Side-chain edits to a minibinder for PEX4

The binder covers a surface of the ubiquitin-conjugating enzyme E2 PEX4, from Gibberella zeae, made up of an N-terminal helix rich in small and positively charged residues and the proline-containing loops beside it. None of these designs has been made or assayed, so every structure and binding effect is a prediction.

Target sequence: MPPSSSNTAAASRSASKRLIKELETWSREQKEEKGIERLGPVNEGDLMEWEAVINGRGIGQGYDEGRWLVNISIPSTYPLAPPKMTFVTPIVHPNIALQNGEICLDLLKDAWTPAYSVLECVRAVRMLLGCPETDSPLNVDVAALLRSGDVLGTRKLVELWCQDSDSRYEGP

Starting binder, a helical protein of 86 residues: PSLEALEKELRITLEALQELVDSDEEAYAELQIIFERMVKKGYTAEQIQRALMKVAREEGFESFIRVLEKMGEDKELMEELEALRQ

The two are predicted to dock like this:
């Protein structure tokens, strides 16, 4: 069967079908997701651009009072390709770039399989906050503090950023 | 890249797609994307075809079986997919 524009349209319909099912799952699980305050499309007319609001409750390491907006861009080939996720709210973490919110997490690239969902990606990003990887940092300064053993200093730095009104998401 | 890992990933992938695919046209589109993705991981088009067919037959995924047979018989398509490995 020769390639055509109908093949691309057919793949995009699968992404939309999957994302609608994922929104139904979120509506059922939302009240039990204490760390994820909001998840879904930014605008009703664009199913491929989502946001999540996550908090740091129970993570420790200075994150407990934090609250962050995360942008989620979903490719048209979803679920064969992972969502792209970035922190809009600044965060101090070894695996998250302070300047642009880029996230270094294998699930969002080489470890992705179509069995995962956008919700599971948000859960994994939240779990990353408490399980940093210092060997491949995107924030080399805070990774260096952790590698040097300055755990209390790192925790205090993170805590101060989470309490700062310029680095704590206060919207809905 | 091991052939065991390929089969495992393709089983997860086809199981996820089976509930989303409503026609042979949709199956063809998804399979083409799967081929492209797995070729970029270093598998040959022949390895991918064989693994997809094995999984589809074991699971009884009729649309995927029909479309994979047609794709495998299309030598020009298979050559194009293999060329993506470079």
């Amino acid at each position: 069967m020769p390639p055509s524009s109908s093949n691309t349209a057919a793949a995009s319909r699968s992404a939309s079908k999957r994302l609608i099912k994922e929104l139904e799952t979120w509506s059922r699980e939302q009240k039990e997701e204490k760390g994820i305050e909001r998840l879904g499309p930014v605008n009703e007319g664009d199913l491929m651009e989502w946001e999540a609001v996550i908090n740091g409750r129970g993570i420790g390491q200075g994150y407990d009072e934090g609250r962050w907006l995360v942008n989620i861009s979903i490719p048209s080939t979803y679920p064969l390709a992972p969502p792209k996720m970035t922190f809009v709210t600044p965060i101090v973490h070894p695996n998250i770039a302070l300047q642009n919110g880029e996230i270094c997490l294998d699930l969002l690239k080489d470890a992705w399989t179509p069995a995962y969902s956008v919700l599971e990606c948000v859960r994994a990003v939240r779990m990353l906050l408490g399980c940093p990887e210092t060997d491949s940092p995107l924030n080399v300064d805070v990774a260096a503090l952790l590698r040097s053993g300055d755990v209390l200093g790192t925790r205090k730095l993170v805590e101060l950023w989470c309490q700062d009104s310029d680095s704590r998401y206060e919207g809905p | 890249p091991s052939l065991e890992a390929l089969e495992k990933e393709l089983r997860i992938t086809l199981e996820a797609l089976q509930e989303l695919v409503d026609s042979d046209e949709e199956a063809y589109a998804e399979l083409q994307i799967i081929f492209e993705r797995m070729v970029k991981k270093g598998y040959t088009a022949e390895q991918i075809q064989r693994a997809l067919m094995k999984v589809a037959r074991e699971e009884g995924f009729e649309s995927f079986i029909r479309v994979l047979e047609k794709m495998g018989e299309d030598k020009e398509l298979m050559e194009e997919l293999e060329a993506l490995r470079q």

Each variant is built from and compared with the working design, the best one so far, which at first is the starting binder.

1. What happens when E30N and I33Y are made together in the binder's second helix? The pair is predicted to be neutral. N30 keeps the glutamate's hydrogen bond to target S14 and also meets target L80. Y33 stays against target T77 but trades L80 for target N7, A11 and a hydrogen bond to T8. Gains and losses may cancel, and neither edit is kept.

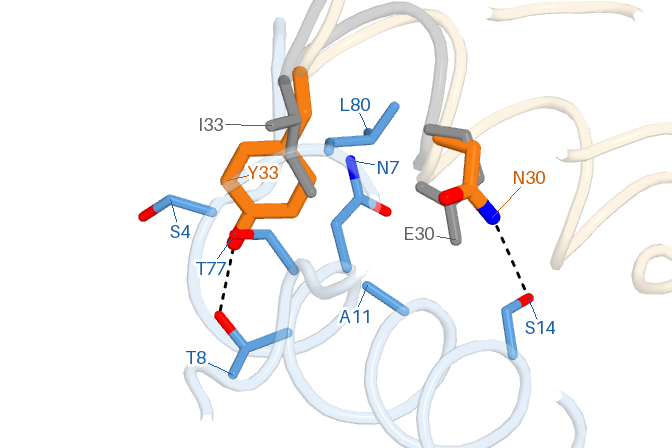
E30N and I33Y near target N7, T8, A11, S14, T77 and L80, with old side chains in gray, new ones in orange and target residues in blue. These views use one predicted model apiece and draw its polar contacts as dashes; the text counts only contacts that most of the models share.

2. How does I12E, in the first helix, fare? It is disfavored by the calculation. The isoleucine rests against target A115, whereas the glutamate hydrogen-bonds to target T113. Binder R37 also loses its hydrogen bond to the backbone of target L80. The new polar contact apparently does not repay these losses, and I12 stays.

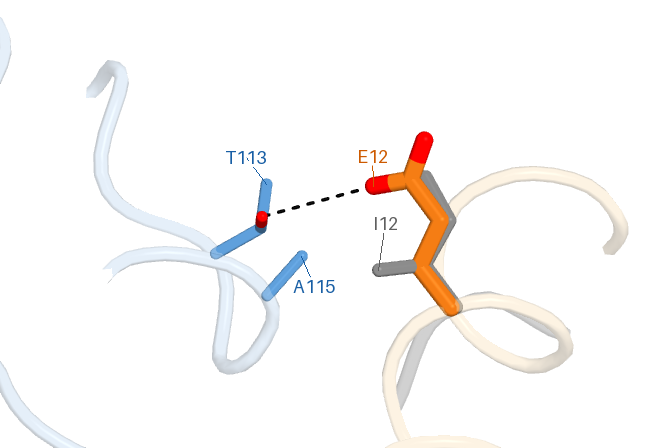
I12E beside target T113 and A115.

3. What do Y28V and A29N do in the second helix? Their predicted effect is strongly negative. Both original residues lie against target N7, and after the edits the binder cannot be placed reliably. Removing a broad ring or crowding the alanine's small space could each be responsible, so the blame cannot be divided.

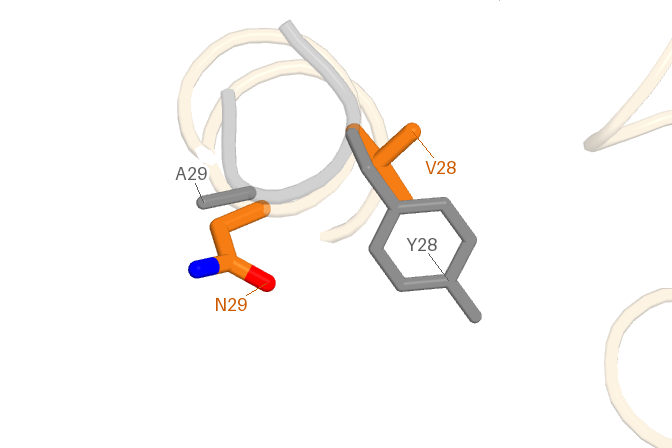
Y28V and A29N, with the old binder laid onto the new pose.

4. What about L20P in the first helix with E25L in the second? This variant underperforms badly in silico. L20 normally nestles among target K17, R18 and P79 and makes a backbone hydrogen bond to K17, while E25 only skims the target. The variant has no dependable docked arrangement. Proline's tendency to break helices is a plausible cause, though it is not tried alone.

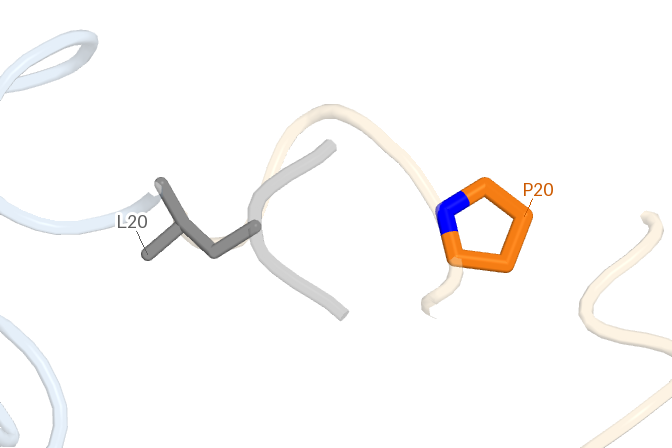
L20P, with the old binder superimposed on the new pose.

5. Does E25S make a difference? It is predicted to be neutral. The glutamate grazes target S6, N7, A10 and R13, and the shorter serine makes no lasting contact, while binder Q32 picks up target M1. There seems to be little to lose here at this stage, and the working design keeps E25.

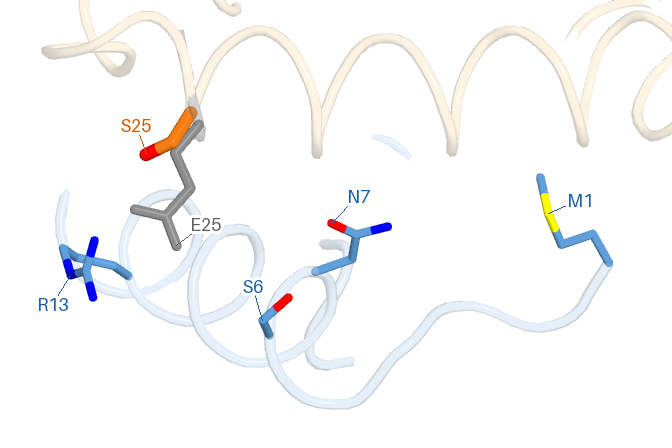
E25S near target M1, S6, N7 and R13.

6. What follows from T13F in the first helix? The edit is predicted to diminish binding sharply. The threonine sits against target P114, and with phenylalanine the binder's placement becomes uncertain. Probably the space beside this target loop fits a compact side chain and cannot take an aromatic ring.

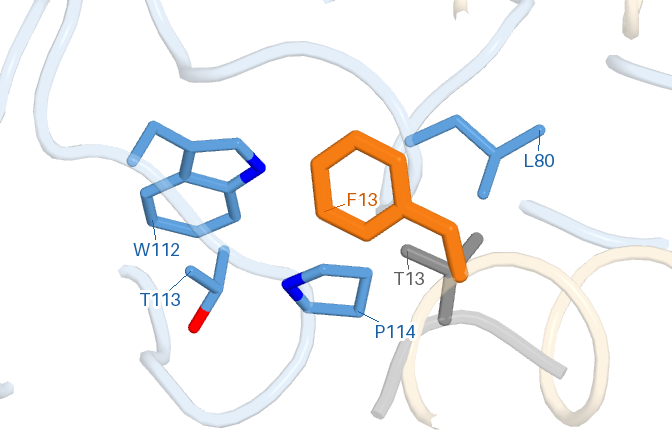
T13F with target L80, W112, T113 and P114.

7. How does E30N do on its own? It is predicted to boost binding and enters the working design. Asparagine preserves the hydrogen bond to target S14 and adds packing against target L80, where a short neutral amide may be more welcome than a charge. Elsewhere, binder E25 gains target A10 and a salt bridge with target R13, while binder L17 slips off target P79. In variant 1, I33Y appears to cancel this benefit.

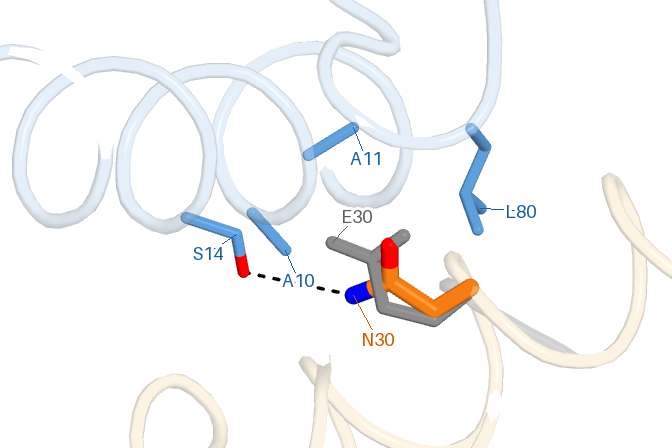
E30N among target A10, A11, S14 and L80.

8. What is the effect of I33T? The calculation finds essentially no change. Threonine, branched like isoleucine but smaller and more polar, touches the same target residues, T77 and L80. A modest side chain seems sufficient for this patch, and the working design stays as it is.

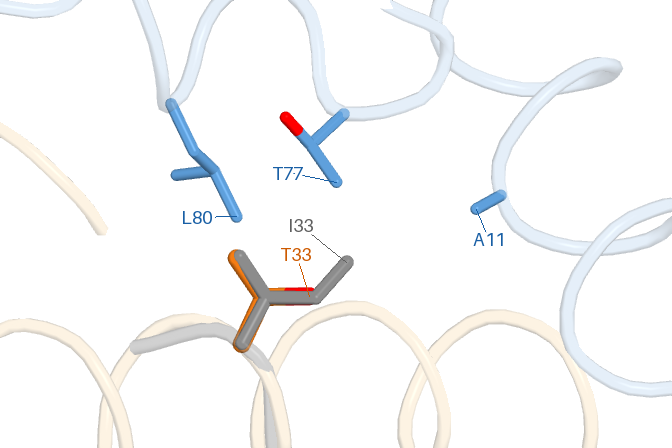
I33T beside target A11, T77 and L80.

9. Where does L17F, in the first helix, lead? Its predicted effect is negative. The leucine touches target L80, and the ring extends to target S14 and P79 as well. Binder L20, however, loses P79 and meets target K21. The bulkier residue may gain its contacts by displacing a well-seated neighbor.

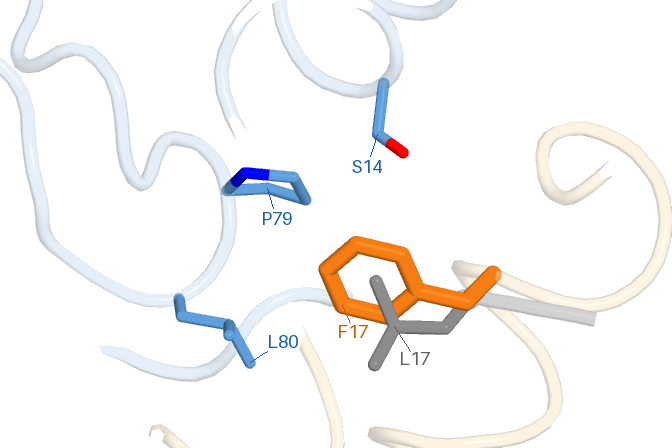
L17F with target S14, P79 and L80.

10. What comes of V21L, in a binder loop, with Q32R in the second helix? Together they are predicted to be neutral and are not kept. Position 21 remains at the fringe of the interface, and position 32 exchanges a hydrogen bond to target N7 for packing against target P3. Binder L17 takes over target P79 from binder L20. These look like roughly even trades.

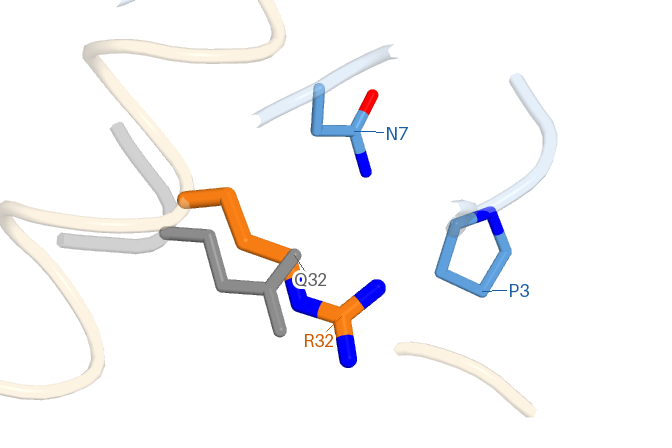
Q32R near target P3 and N7.

11. And if I33T is paired with L81F in the fifth helix? The pair slightly outperforms the working design in silico, and both edits are carried forward. T33 retains target T77 and L80, and binder L17 regains target P79. Binder position 81 has no sustained contact with the target as either residue. I33T alone is neutral and L81F is never tried alone, so the source of this small gain is unclear.

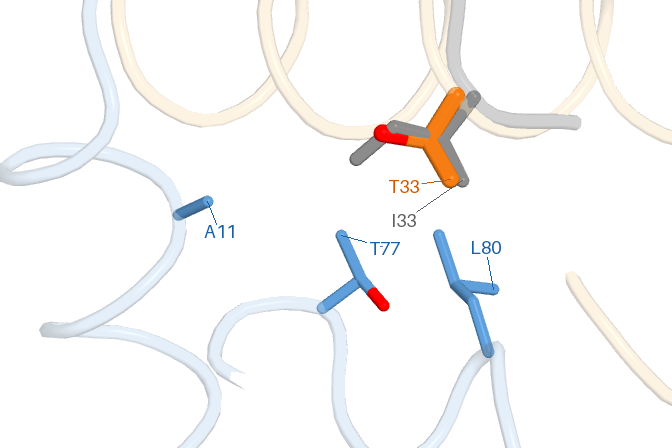
I33T next to target A11, T77 and L80.

12. How do N30D and the fourth-helix edit K70R perform? They are strongly disfavored by the calculation. Aspartate loses the asparagine's hydrogen bond to target S14 and only brushes target L80. Salt bridges from binder E19 to target K21 and from binder E26 to target R13 also disappear. Position 70 does not engage the target either way, making a charge at position 30 the likelier, though unproven, cause.

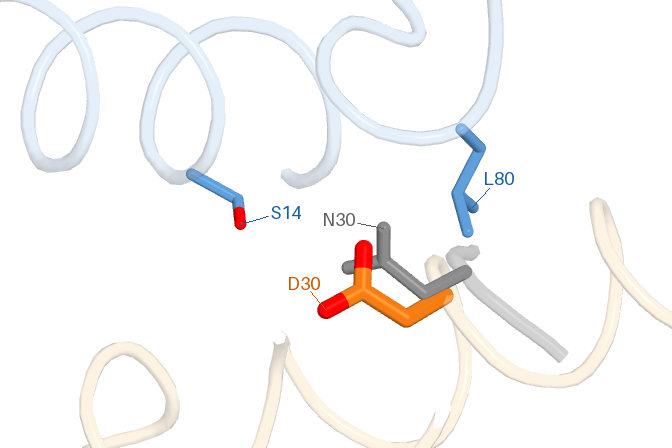
N30D beside target S14 and L80.

13. What results from L20E with T33F? The combination is predicted to be deleterious. E20 forms a salt bridge with target K21 but gives up the leucine's contact with target P79. F33 reaches target P3 and A11 while leaving L80, and binder R37 stops packing against target L80 and A81. Poorer nonpolar coverage of this target loop may outweigh the new contacts, with either edit or both responsible.

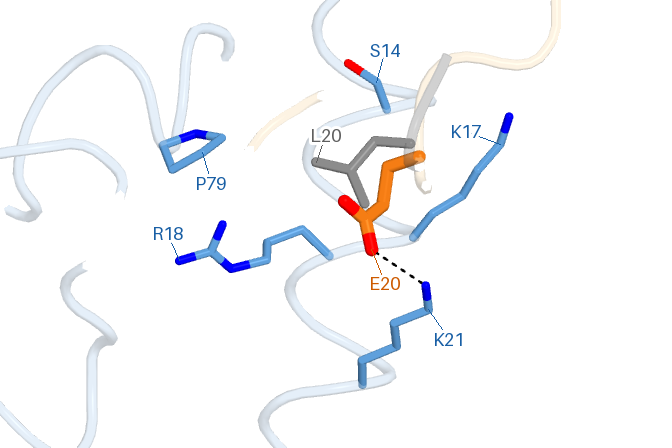
L20E among target S14, K17, R18, K21 and P79.

14. What if the loop edit D22Y accompanies N30L? Predicted binding is greatly diminished. Y22 leans on target K17 where aspartate forms a salt bridge. L30 touches target S14 but cannot hydrogen-bond through its side chain, and it misses target L80. Each edit replaces a matched polar interaction with simple packing, which probably explains their joint cost.

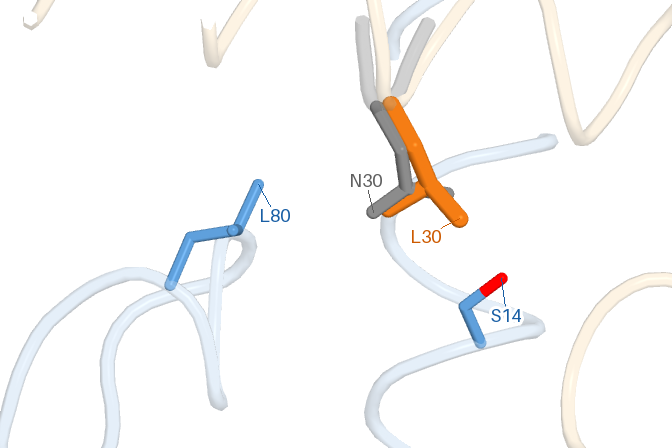
N30L near target S14 and L80.

15. How does I12E behave in the present working design? It is predicted to be strongly deleterious. Here the isoleucine is only marginally in touch with target T113 and A115, and the glutamate finds no stable partner. Binder R37 also loses target A81. The direction agrees with variant 2, but such small contact changes do not explain the size of the drop.

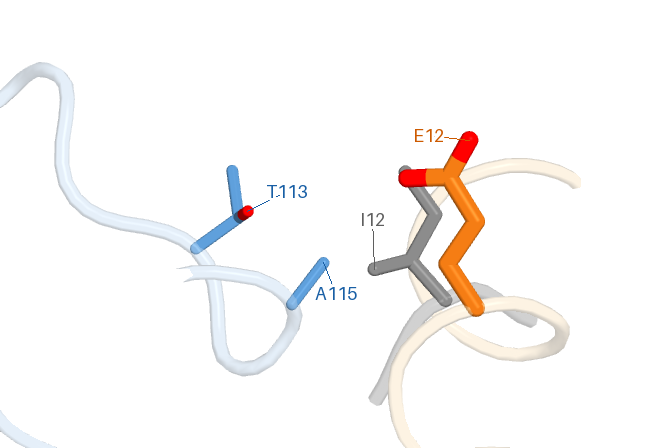
I12E with target T113 and A115.

16. What do E19W, in the first helix, and the reversal T33I bring? The variant underperforms in silico. Tryptophan forfeits the glutamate's salt bridge with target K21 and gains nothing steady in return. I33 keeps target T77 and L80, although binder R37 no longer packs against L80. Since isoleucine and threonine perform alike in variant 8, the lost charge pair is the more probable explanation.

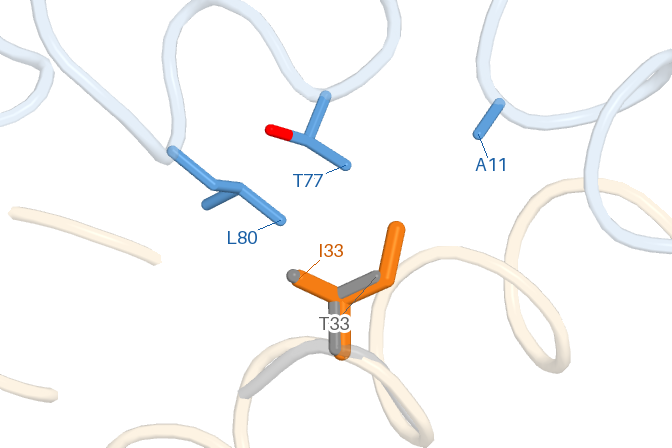
T33I beside target A11, T77 and L80.

17. Does Y28L alter the picture? Its predicted effect is neutral, and the tyrosine stays. In this working design Y28 has no persistent target contact. Leucine reaches target P2, while binder L17 loses target P79. A ring thus seems dispensable at position 28, at least in this background.

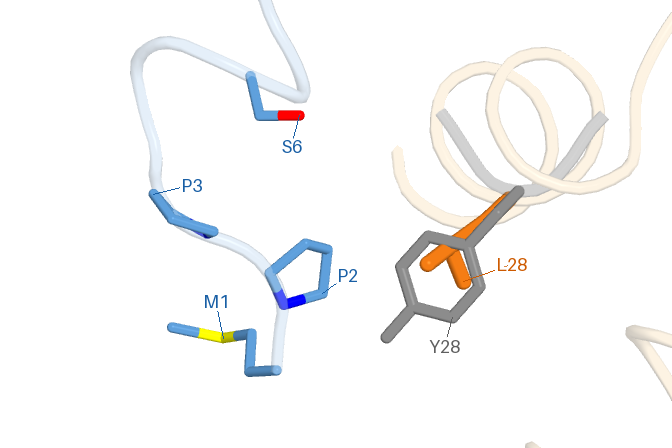
Y28L near target M1, P2, P3 and S6.

18. What does E25Y do? It is predicted to diminish binding. Unlike in variant 5, the glutamate being replaced now rests on target A10 and pairs with target R13. Tyrosine offers only a hydrogen bond to target S6, and binder E26 also loses its salt bridge to R13. Leaving that arginine without these acidic partners is a likely reason.

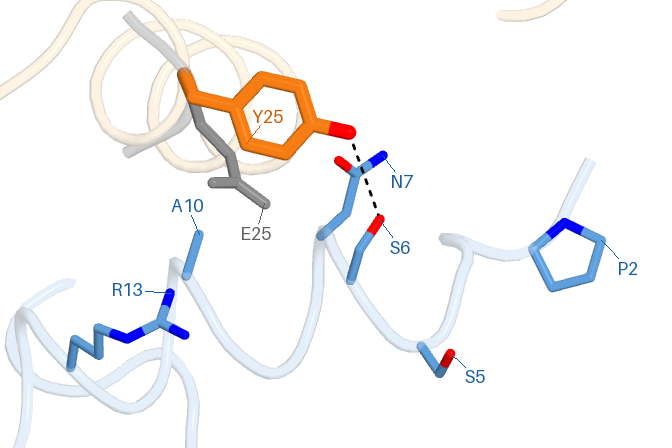
E25Y with target S6, N7, A10 and R13.

19. How does R37Q, in the second helix, turn out? It is favored by the calculation and joins the working design. Glutamine keeps the hydrogen bond to the backbone of target L80 while shedding the arginine's packing against target L80 and A81. The contacts alone do not explain the gain. A shorter, uncharged donor may make the same bond at less cost near a positively charged surface.

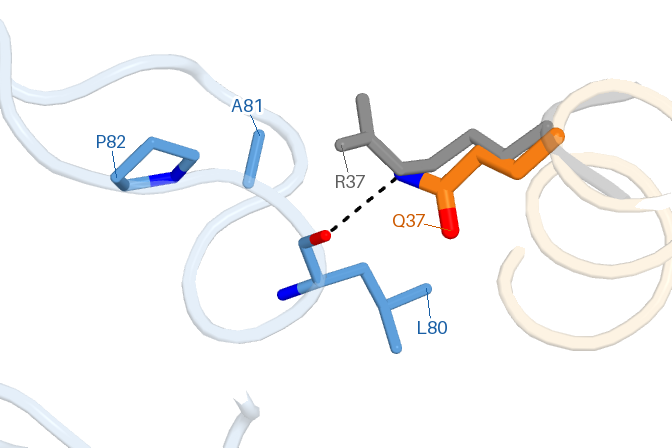
R37Q beside target L80, A81 and P82.

The best design overall is variant 19, which carries E30N, I33T, R37Q and L81F. It far outperforms the starting binder in silico, and its interface is predicted with confidence.

Final sequence: PSLEALEKELRITLEALQELVDSDEEAYANLQTIFEQMVKKGYTAEQIQRALMKVAREEGFESFIRVLEKMGEDKELMEEFEALRQ

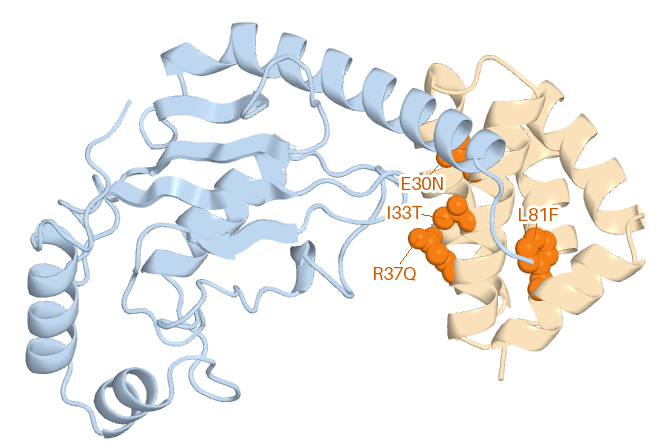
The whole final complex, with the target in pale blue, the binder in pale orange and the side chains changed by E30N, I33T, R37Q and L81F as orange spheres.

Against this target, the predictions favor compact side chains over the loops and matched polar groups along the helix. Binder T13 and A16 cover target P114, while binder L17, L20, T33 and I34 cover the loop bearing target T77, P79 and L80. Threonine and isoleucine both serve at position 33. Acidic binder residues E19, D22, E25 and E26 complement target R13, K17 and K21.

The clearest predicted gains come from neutral amides that keep a hydrogen bond while dropping a charge: binder N30 facing target S14, and binder Q37 facing the backbone of target L80. Binder positions 21, 28 and 32 appear to allow some variation.

The predictions argue against aromatic rings at binder positions 13 and 17, tyrosine at 25, and glutamate in place of the nonpolar I12. With less certainty, because the evidence comes from paired edits, they also discourage proline or glutamate at 20, aspartate or leucine at 30, aromatic residues at 19, 22 and 33, and Y28V combined with A29N.